# Antibody design against a Bacillales heavy-metal-associated domain

The target was a heavy-metal-associated domain-containing protein from Bacillales.

Target sequence: MHTERISVTGMKDENDAKKVSKTLHNVWGIQQAEVSLQKGEALVSYDEKAASLVDFQQAIRDLGYEVAFAHDPFHADMK

Starting antibody Fv, numbered sequentially along each chain: VH: QVQLQQPGAELVKPGASVKLSCKASGYTFTDYDINWVKQRPGQGLEWIGNIYTSDGNTNYNERFKSKATLTVDTSSSTAYMQLSSLTSDDSAVYYCAREDQFSGIIDYWGQGTLVTVSA VL: EIVMTQAAPSVPVTPGESVSISCRSSKSSTSPYMISNLYWFLQRPGQSPQLLIYRVSNRHSGVPDRFSGSGSGTAFTLRISRVEAEDVGVYYCLQDFLEVATFGAGTKLELK

Computed backbone of the complex, before any changes:
């Protein structure tokens, strides 16, 4: 079981967070998803034998949001 | 107890419009979204669309975009569907069903409104 | 838009027997992920639909454990062990993809 943080760009209000949350819950292998509008991020807990992080990232992109590059070691503190 | 209350029947004339109601009780209305479903006599279920109760955003089945208009009134915990330009093909039972806004689970249904379009 | 196929329009059964009802989802070749938001609903004669199974295999509260769901990818099965007379009705699958939901055509469970 893996828990990963995904940075999500383009969520403007709680309805956007709801759409992302619902979409993540629809991906095979998901166990739990929590979406924070304030942080611009989603936390996913999933069965790593059934899914990988790319699956959840692509589901967010397919909904029309972007997965931002948030954990680049060279840019981690540039915000 | 979660309830979605719908009128039992509506008799309408061809070419008219009708506005169907779905009154929620037993839960916080804006924590759940509302789906609408059509069932013609003796036939299966067709998804019409849903509406986000927090702000009124909608998603429609393409086949129903010109037929149905979904709205909500949060002060009365009521969702509405207006059907326009009614024909005999619109004669059906119309259900509302609630959907958890975060997980997407559709768990409770109204009893349905029978719409009869008759000259 | 996806298409949900329930190939059997009806299934006759004797009370006490077990039965399986199948549902198949159409599939896009472009997505790297599979969708688990697959429902089963029962509509008994004269009643509104009721939720039996969500997310392929999770029983809704109050649903007897003789109902079970399984499947993966695009093929899904509802199993009913030791069928009872109250199980008569039409069983619908539903799948939701990118904010659009689609029902299967339904499978009627009938007593012999």
């Amino acid at each position: 079981m893996h828990t990963e943080r995904i940075s999500v760009t383009g969520m403007k209000d709680e309805n956007d967070a709801k759409k992302v949350s619902k979409t993540l819950h629809n991906v095979w292998g998901i166990q739990q998803a929590e979406v924070s509008l304030q942080k611009g991020e989603a936390l996913v807990s999933y069965d790593e034998k059934a899914a990988s992080l790319v699956d959840f990232q692509q589901a967010i992109r397919d909904l029309g949001y972007e997965v931002a590059f948030a954990h680049d070691p060279f840019h981690a503190d540039m915000k | 107890q979660v309830q979605l209350q719908q009128p039992g029947a509506e008799l309408v004339k061809p070419g008219a419009s009708v506005k169907l109601s779905c009154k929620a009780s037993g839960y916080t209305f804006t924590d759940y979204d509302i789906n609408w479903v059509k069932q013609r006599p003796g036939q299966g279920l067709e998804w019409i669309g849903n509406i986000y109760t927090s702000d009124g955003n909608t998603n429609y089945n393409e086949r129903f975009k010109s037929k149905a208009t979904l709205t909500v009134d949060t002060s009365s915990s009521t969702a509405y569907m207006q059907l326009s330009s009614l024909t005999s093909d619109d004669s059906a039972v119309y259900y509302c069903a609630r959907e958890d806004q975060f997980s997407g689970i559709i768990d409770y249904w109204g009893q349905g409104t029978l719409v009869t379009v008759s000259a | 838009e996806i298409v949900m196929t329930q190939a059997a329009p009806s299934v006759p059964v004797t009370p006490g027997e077990s039965v399986s009802i199948s549902c198949r989802s159409s599939k896009s070749s472009t997505s790297p992920y599979m969708i688990s938001n697959l429902y089963w609903f029962l509509q008994r004669p004269g009643q509104s639909p009721q939720l039996l199974i969500y997310r392929v295999s999770n029983r809704h509260s109050g649903v007897p454990d003789r109902f079970s769901g399984s499947g993966s990818g695009t093929a899904f099965t509802l199993r009913i062990s030791r069928v009872e007379a109250e199980d008569v009705g039409v069983y619908y699958c539903l799948q939701d993809f990118l904010e659009v939901a689609t029902f299967g055509a339904g499978t009627k469970l009938e007593l012999k």

All structures and binding effects described here were predicted by computation, and none was measured.

## 1. Heavy-chain Y52S and F102L

With heavy-chain Y52S and F102L introduced together, binding was predicted to stay about the same. In CDR-H2, Y52 had rested against target N15, K18 and K19, whereas the small serine only grazed N15. In CDR-H3, leucine kept the phenylalanine's contact with target K18 and its backbone hydrogen bonds with S21 and K22, and added one to H25.

Elsewhere, heavy-chain D33 lost its salt bridge to target K18, while light-chain D96 gained one to K22. Losses and gains may have balanced, and the starting design stayed the best so far.

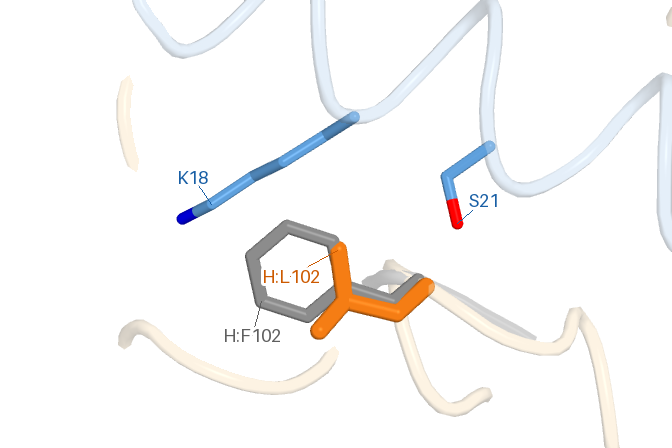
Heavy-chain F102L beside target K18 and S21, with the old side chain in gray, the new one in orange and target residues in blue. These views use one predicted model apiece and draw its polar contacts as dashes; only those that persist from model to model count as bonds in the text.

## 2. Heavy-chain D55Y and light-chain Y33S

Heavy-chain D55Y with light-chain Y33S seemed to hurt predicted binding. Heavy-chain D55, in CDR-H2, had hydrogen-bonded to target N15 while sitting near the like-charged D13. Light-chain Y33, in CDR-L1, had lain against target V27, D55, Q58, A59 and D62, with a hydrogen bond to D62.

The new complex could not be modelled with confidence, so its contacts offered no explanation. Either swap could have been responsible, and both were dropped.

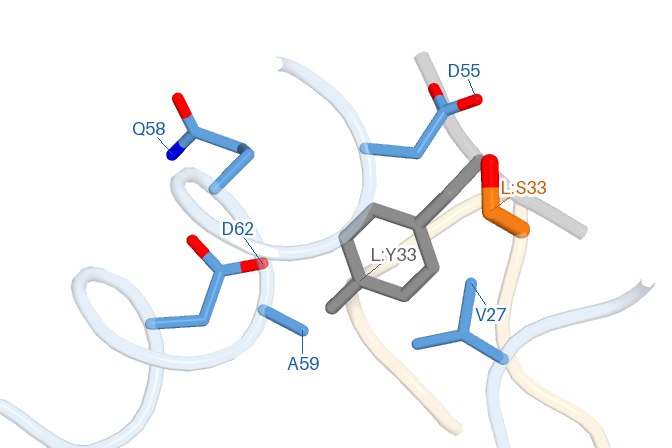
Light-chain Y33S with target V27, D55, Q58, A59 and D62.

## 3. Light-chain D96F

Light-chain D96F was best thought of as neutral for predicted binding. Aspartate and phenylalanine alike only brushed target N26 from this CDR-L3 position, so the ring found little surface to cover. Target K22 exchanged its salt bridge with light-chain E99 for one with heavy-chain D33, and target K18 lost contact with heavy-chain Y52 but gained a hydrogen bond from S54. The swap was not kept.

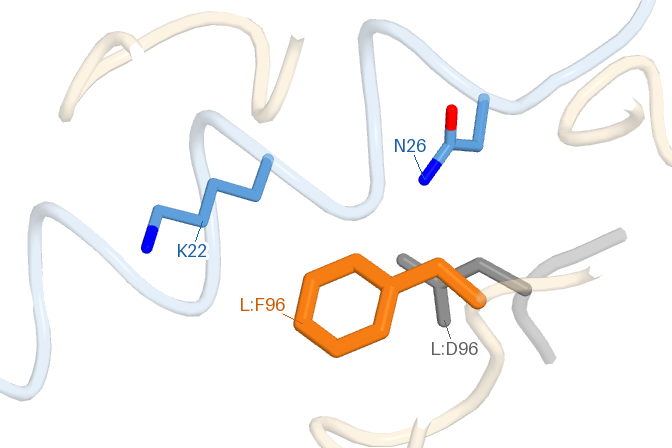
Light-chain D96F with target K22 and N26.

## 4. Heavy-chain F102W

When heavy-chain F102W was introduced, predicted binding improved. Phenylalanine had leaned on target K18, but tryptophan spread across E14, A17, K18 and S21 along one helix. The backbone hydrogen bonds with target S21 and K22 remained, joined by one to H25.

A broad indole ring can cover both an alanine and the hydrocarbon stems of charged residues. That coverage probably outweighed the loss of target K18's contacts with heavy-chain D33 and Y52. This became the best design so far.

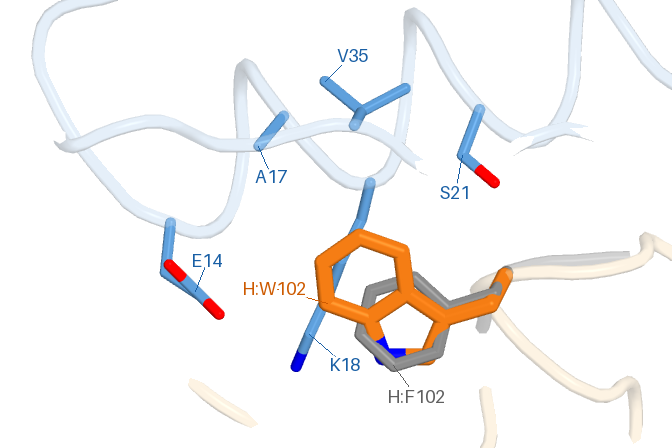
Heavy-chain F102W with target E14, A17, K18, S21 and V35.

## 5. Light-chain Y33F

Light-chain Y33F seemed not to matter for predicted binding. Without the hydroxyl, the hydrogen bond to target D62 disappeared, as did the contacts with V27, Q58 and A59. Phenylalanine stayed against target D55 and formed a backbone hydrogen bond with W28, which may have compensated. Light-chain L98 also lost touch with target D62. Tyrosine was retained.

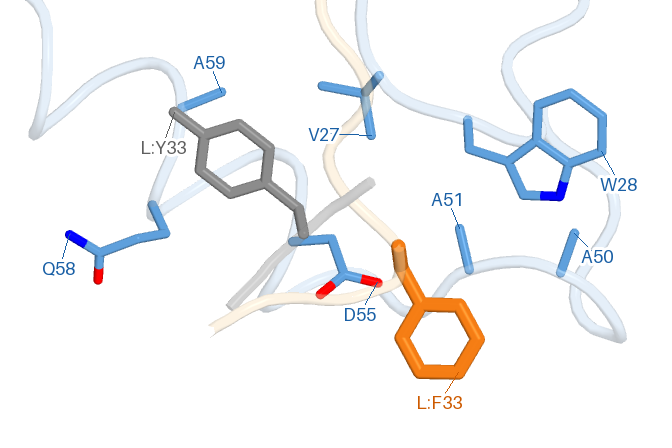
Light-chain Y33F with target V27, W28, A50, A51, D55, Q58 and A59.

## 6. Heavy-chain W102Q

Heavy-chain W102Q amounted to a predicted downgrade. Glutamine made no consistent contact with the target, giving up both the tryptophan's coverage of the helix and its backbone hydrogen bonds. Heavy-chain S54 also lost its hydrogen bond to target N15.

Phenylalanine, leucine and tryptophan had all engaged target K18 here, suggesting that a hydrophobic side chain helped seat the loop. W102 stayed.

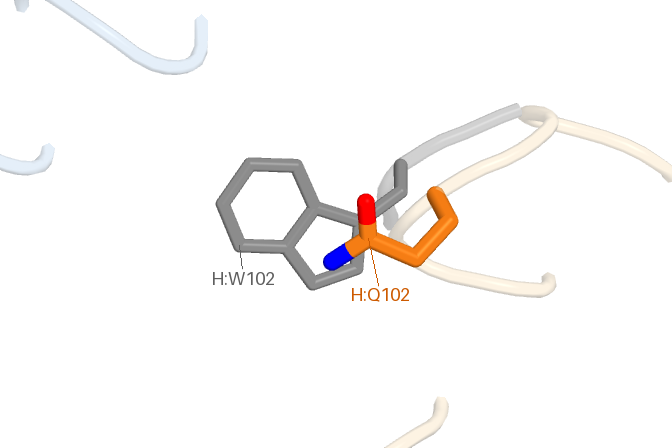
Heavy-chain W102Q, with the old binder overlaid on the new pose and no target residue near enough to draw.

## 7. Heavy-chain S54G and light-chain Y33K

With heavy-chain S54G and light-chain Y33K in place, binding was expected to remain much the same. Glycine in CDR-H2 gave up the serine's hydrogen bond to target N15. Lysine only skimmed target N26, V27, W28 and D55, and formed no salt bridge despite the aspartates nearby.

Light-chain P32 lost contact with target Q58, and M34 lost its backbone bond with target W28. In return, light-chain I35 settled against target W28, and heavy-chain D55 no longer lay near the like-charged target D13. These shifts may have offset the losses, but neither swap was kept.

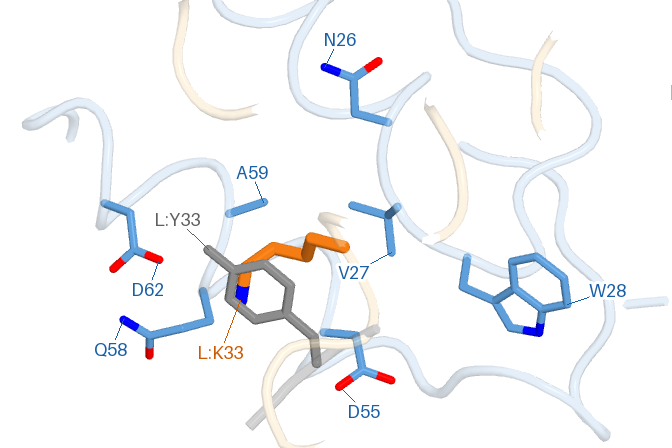
Light-chain Y33K with target N26, V27, W28, D55, Q58, A59 and D62, the old binder overlaid on the new pose.

## 8. Heavy-chain S103E and light-chain R55L

Heavy-chain S103E with light-chain R55L appeared to make little difference to computed binding. In CDR-H3, the longer glutamate reached target H25, which serine had only grazed. In CDR-L2, leucine mostly gave up the arginine's contact with that same histidine. One contact apparently replaced the other, and the pair was set aside.

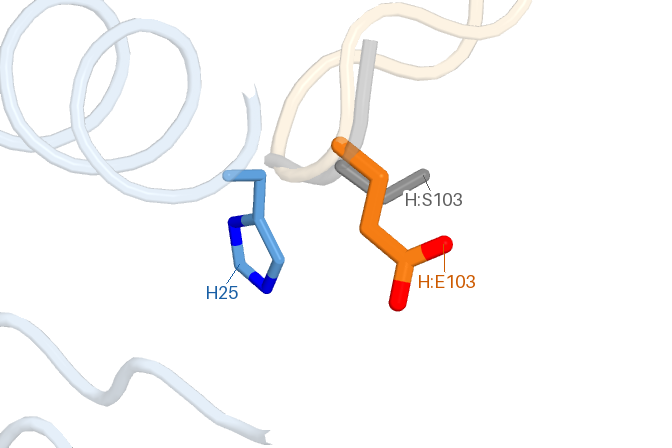
Heavy-chain S103E with target H25.

## 9. Light-chain N37F and V56D

Light-chain N37F with V56D counted as a step down in predicted binding. In CDR-L1, phenylalanine still touched target N26 but could not make the asparagine's hydrogen bond to it. In CDR-L2, aspartate kept the valine's contact with target W28, while light-chain M34 lost its packing against that ring.

A lost polar partner or a charge placed against an aromatic face could each have been costly. The pairing left the cause open, and both swaps were dropped.

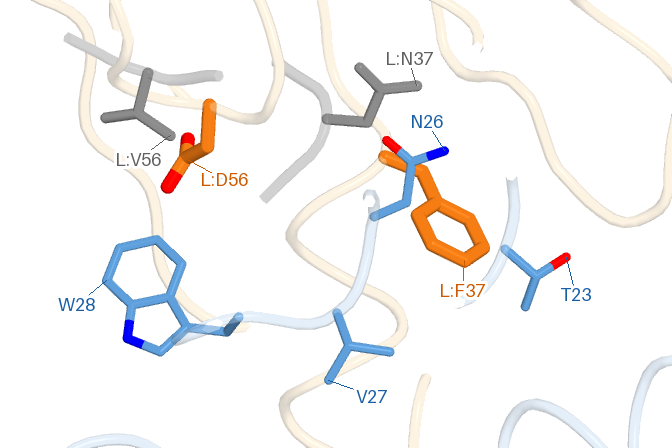
Light-chain N37F and V56D with target T23, N26, V27 and W28.

## 10. Heavy-chain T30E

Introducing heavy-chain T30E left predicted binding about where it was. Both residues made only glancing contact with target K18 from CDR-H1. Glutamate offered the complementary charge but formed no salt bridge, probably because the position lay too far out. T30 stayed.

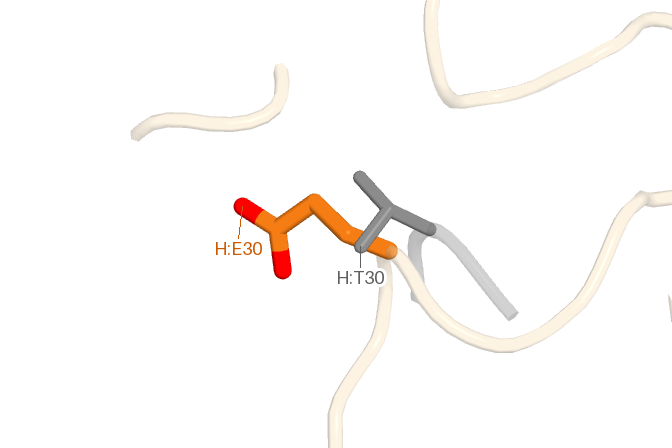
Heavy-chain T30E, with no target residue near enough to draw.

## 11. Light-chain S36N

Light-chain S36N seemed to have little bearing on predicted binding. Asparagine preserved this CDR-L1 position's backbone hydrogen bond with target N26 and its contact with W28. It also leaned on N26 and hydrogen-bonded to the backbone of target V27. However, neighboring light-chain N37 lost its hydrogen bond to target N26, perhaps cancelling the gain. The swap was not adopted.

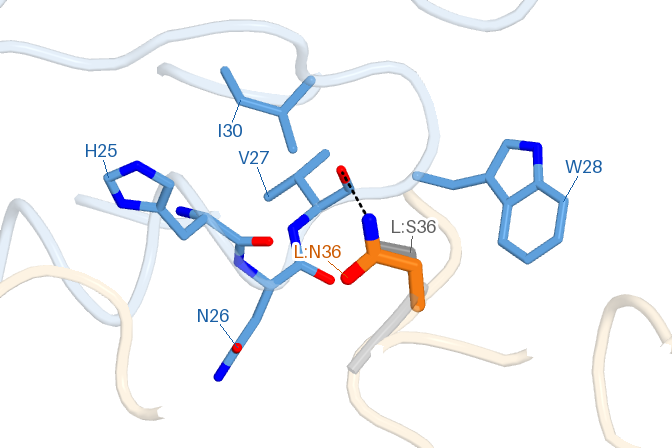
Light-chain S36N with target H25, N26, V27, W28 and I30.

## 12. Light-chain V56N

Light-chain V56N could be regarded as neutral for modelled binding. Asparagine lay against target W28 as valine had, so the position tolerated an uncharged polar group. Light-chain N37 again lost its hydrogen bond to target N26, suggesting that this bond alone did not explain design 9. Valine was retained.

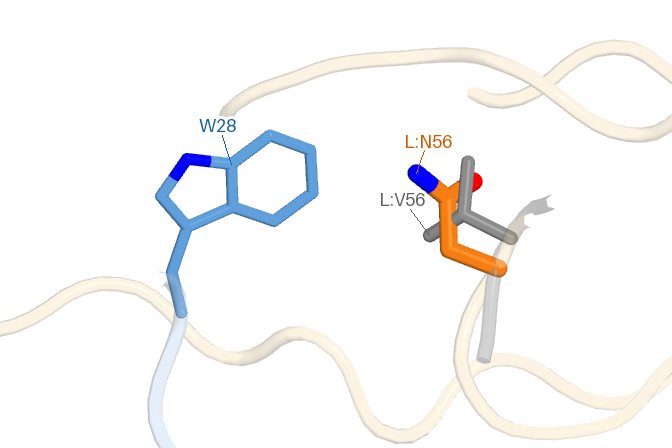
Light-chain V56N with target W28.

## 13. Light-chain P32N and E99R

When light-chain P32N and E99R were introduced, predicted binding hardly moved. Proline in CDR-L1 had rested on target Q58, whereas asparagine only brushed target D55. Glutamate in CDR-L3 had lightly touched target K19 and L63, and arginine found no stable partner.

Heavy-chain Y52 lost contact with target K19 and light-chain L98 with target D62, although heavy-chain D55 was relieved of its closeness to target D13. Neither swapped position appeared essential in this design, and the pair was not kept.

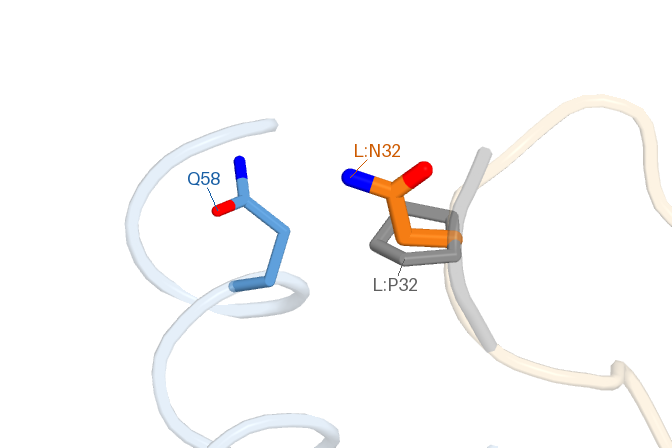
Light-chain P32N with target Q58.

## 14. Heavy-chain Q101S

Heavy-chain Q101S seemed to help predicted binding. Serine touched target K18 from CDR-H3 just as glutamine had, and the gains appeared around it. Heavy-chain D33 formed a salt bridge with target K22, S54 hydrogen-bonded to target K18, and heavy-chain D55 settled against target N15.

The smaller side chain probably left room for the target's lysines to reach better partners. This became the best design so far, carrying S101 and W102.

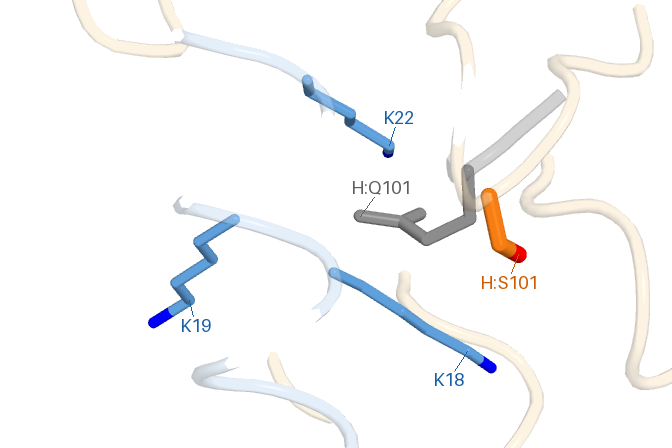
Heavy-chain Q101S with target K18, K19 and K22.

## 15. Heavy-chain S101Y

Heavy-chain S101Y was a large predicted downgrade. Tyrosine still touched target K18, but the neighboring contacts gained in design 14 all vanished, and heavy-chain D33 switched its salt bridge from target K22 to K18.

Predicted binding thus fell with size, from serine through glutamine to tyrosine. Crowding of the surrounding polar network was the likely reason, and S101 stayed.

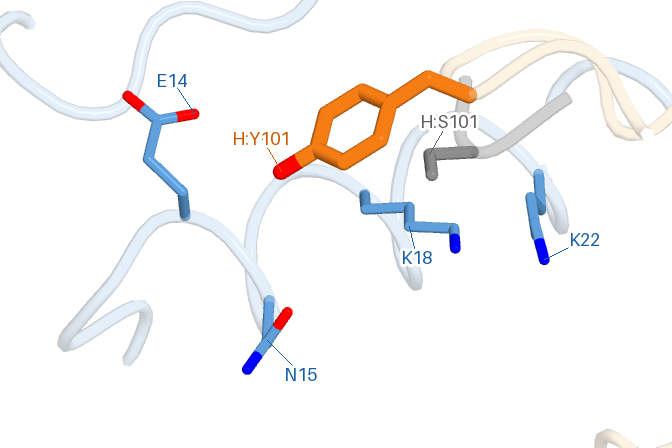
Heavy-chain S101Y with target E14, N15, K18 and K22.

## 16. Light-chain S36N

With light-chain S36N introduced again, now alongside heavy-chain S101, binding was predicted to stay about the same. The backbone pairing with target N26 and the contact with W28 persisted. The side-chain hydrogen bond moved from the backbone of target N26 to that of V27, with added packing against both. Either small polar residue apparently served, and serine remained.

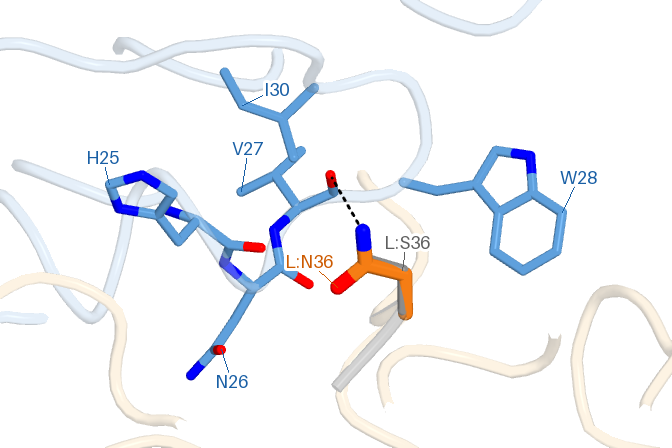
Light-chain S36N with target H25, N26, V27, W28 and I30.

## 17. Heavy-chain N57T and light-chain L98V

Heavy-chain N57T with light-chain L98V seemed to benefit predicted binding. In CDR-H2, threonine hydrogen-bonded to target N15, which asparagine had only grazed. In CDR-L3, leucine had touched target D62 and L63, while valine nestled against K19, K22, T23 and L63, spanning two helices.

Heavy-chain Y52 gained a hydrogen bond to target K22 and light-chain D96 a backbone one to target N26, though heavy-chain D55 no longer packed against target N15. The compact, branched side chains may have allowed a closer fit, but neither could be credited alone. Both entered the best design so far.

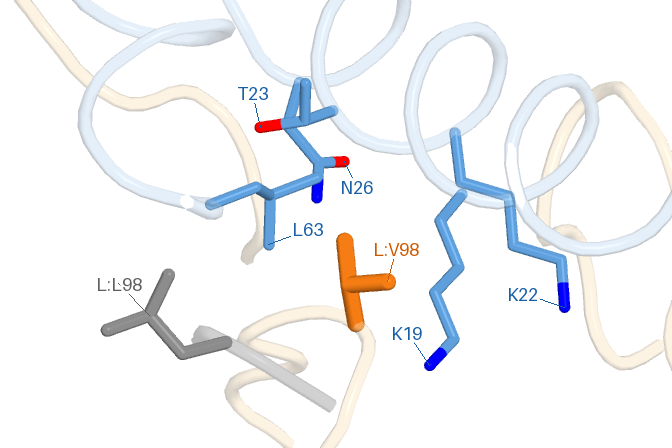
Light-chain L98V with target K19, K22, T23, N26 and L63, the old binder overlaid on the new pose.

## 18. Light-chain Y33F

Light-chain Y33F, on this newer background, proved a downgrade in predicted binding. As in design 5, phenylalanine lost target Q58, A59 and the hydrogen bond to D62, kept target D55, and gained a backbone bond with W28. Light-chain M34 picked up target A59.

This time the new hydrogen bonds from heavy-chain Y52 and light-chain D96 also disappeared. The tyrosine hydroxyl may have helped hold the arrangement reached in design 17, which would explain why its removal had been tolerated earlier. Y33 stayed.

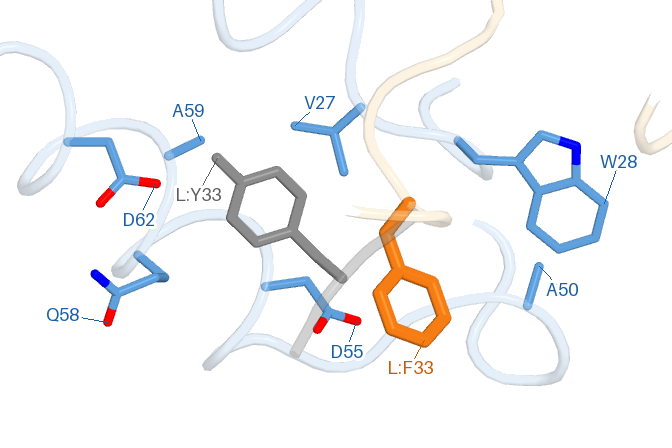
Light-chain Y33F with target V27, W28, A50, D55, Q58, A59 and D62.

## What the predictions favored

The best overall was design 17, carrying heavy-chain N57T, Q101S and F102W with light-chain L98V. It was predicted to bind far better than the start, with a confidently modelled interface.

Final sequence: VH: QVQLQQPGAELVKPGASVKLSCKASGYTFTDYDINWVKQRPGQGLEWIGNIYTSDGTTNYNERFKSKATLTVDTSSSTAYMQLSSLTSDDSAVYYCAREDSWSGIIDYWGQGTLVTVSA VL: EIVMTQAAPSVPVTPGESVSISCRSSKSSTSPYMISNLYWFLQRPGQSPQLLIYRVSNRHSGVPDRFSGSGSGTAFTLRISRVEAEDVGVYYCLQDFVEVATFGAGTKLELK

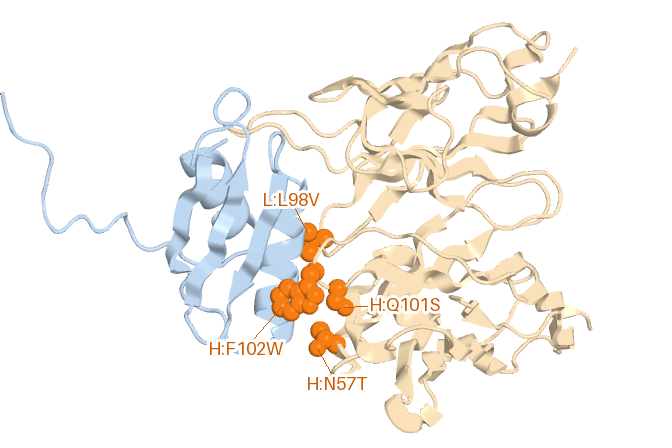
The whole final complex, with the target in pale blue, the binder in pale orange and side chains that differ from the start as orange spheres.

Along the target's lysine-rich helix, the predictions favored a broad hydrophobic ring at heavy-chain 102, covering target E14, A17, K18 and S21, next to a small residue at 101. Around these, heavy-chain D33 and E99 paired with target K22, light-chain E99 paired with target K19, and heavy-chain S54, D55 and T57 hydrogen-bonded to target N15. Threonine at heavy-chain 57 and valine at light-chain 98 were favored as a pair.

On the other side, light-chain M34 and S36 made backbone hydrogen bonds with target W28 and N26, and a small polar residue suited position 36. Tyrosine at light-chain 33, reaching target D62, was preferred over phenylalanine in the final setting.

The predictions argued against bulk at heavy-chain 101 and glutamine at 102. They also disfavored heavy-chain D55Y with light-chain Y33S, and light-chain N37F with V56D, each tested only as a pair. Adding a charge or a ring where the binder only grazed the target, as at heavy-chain 30 or light-chain 96, brought no predicted gain.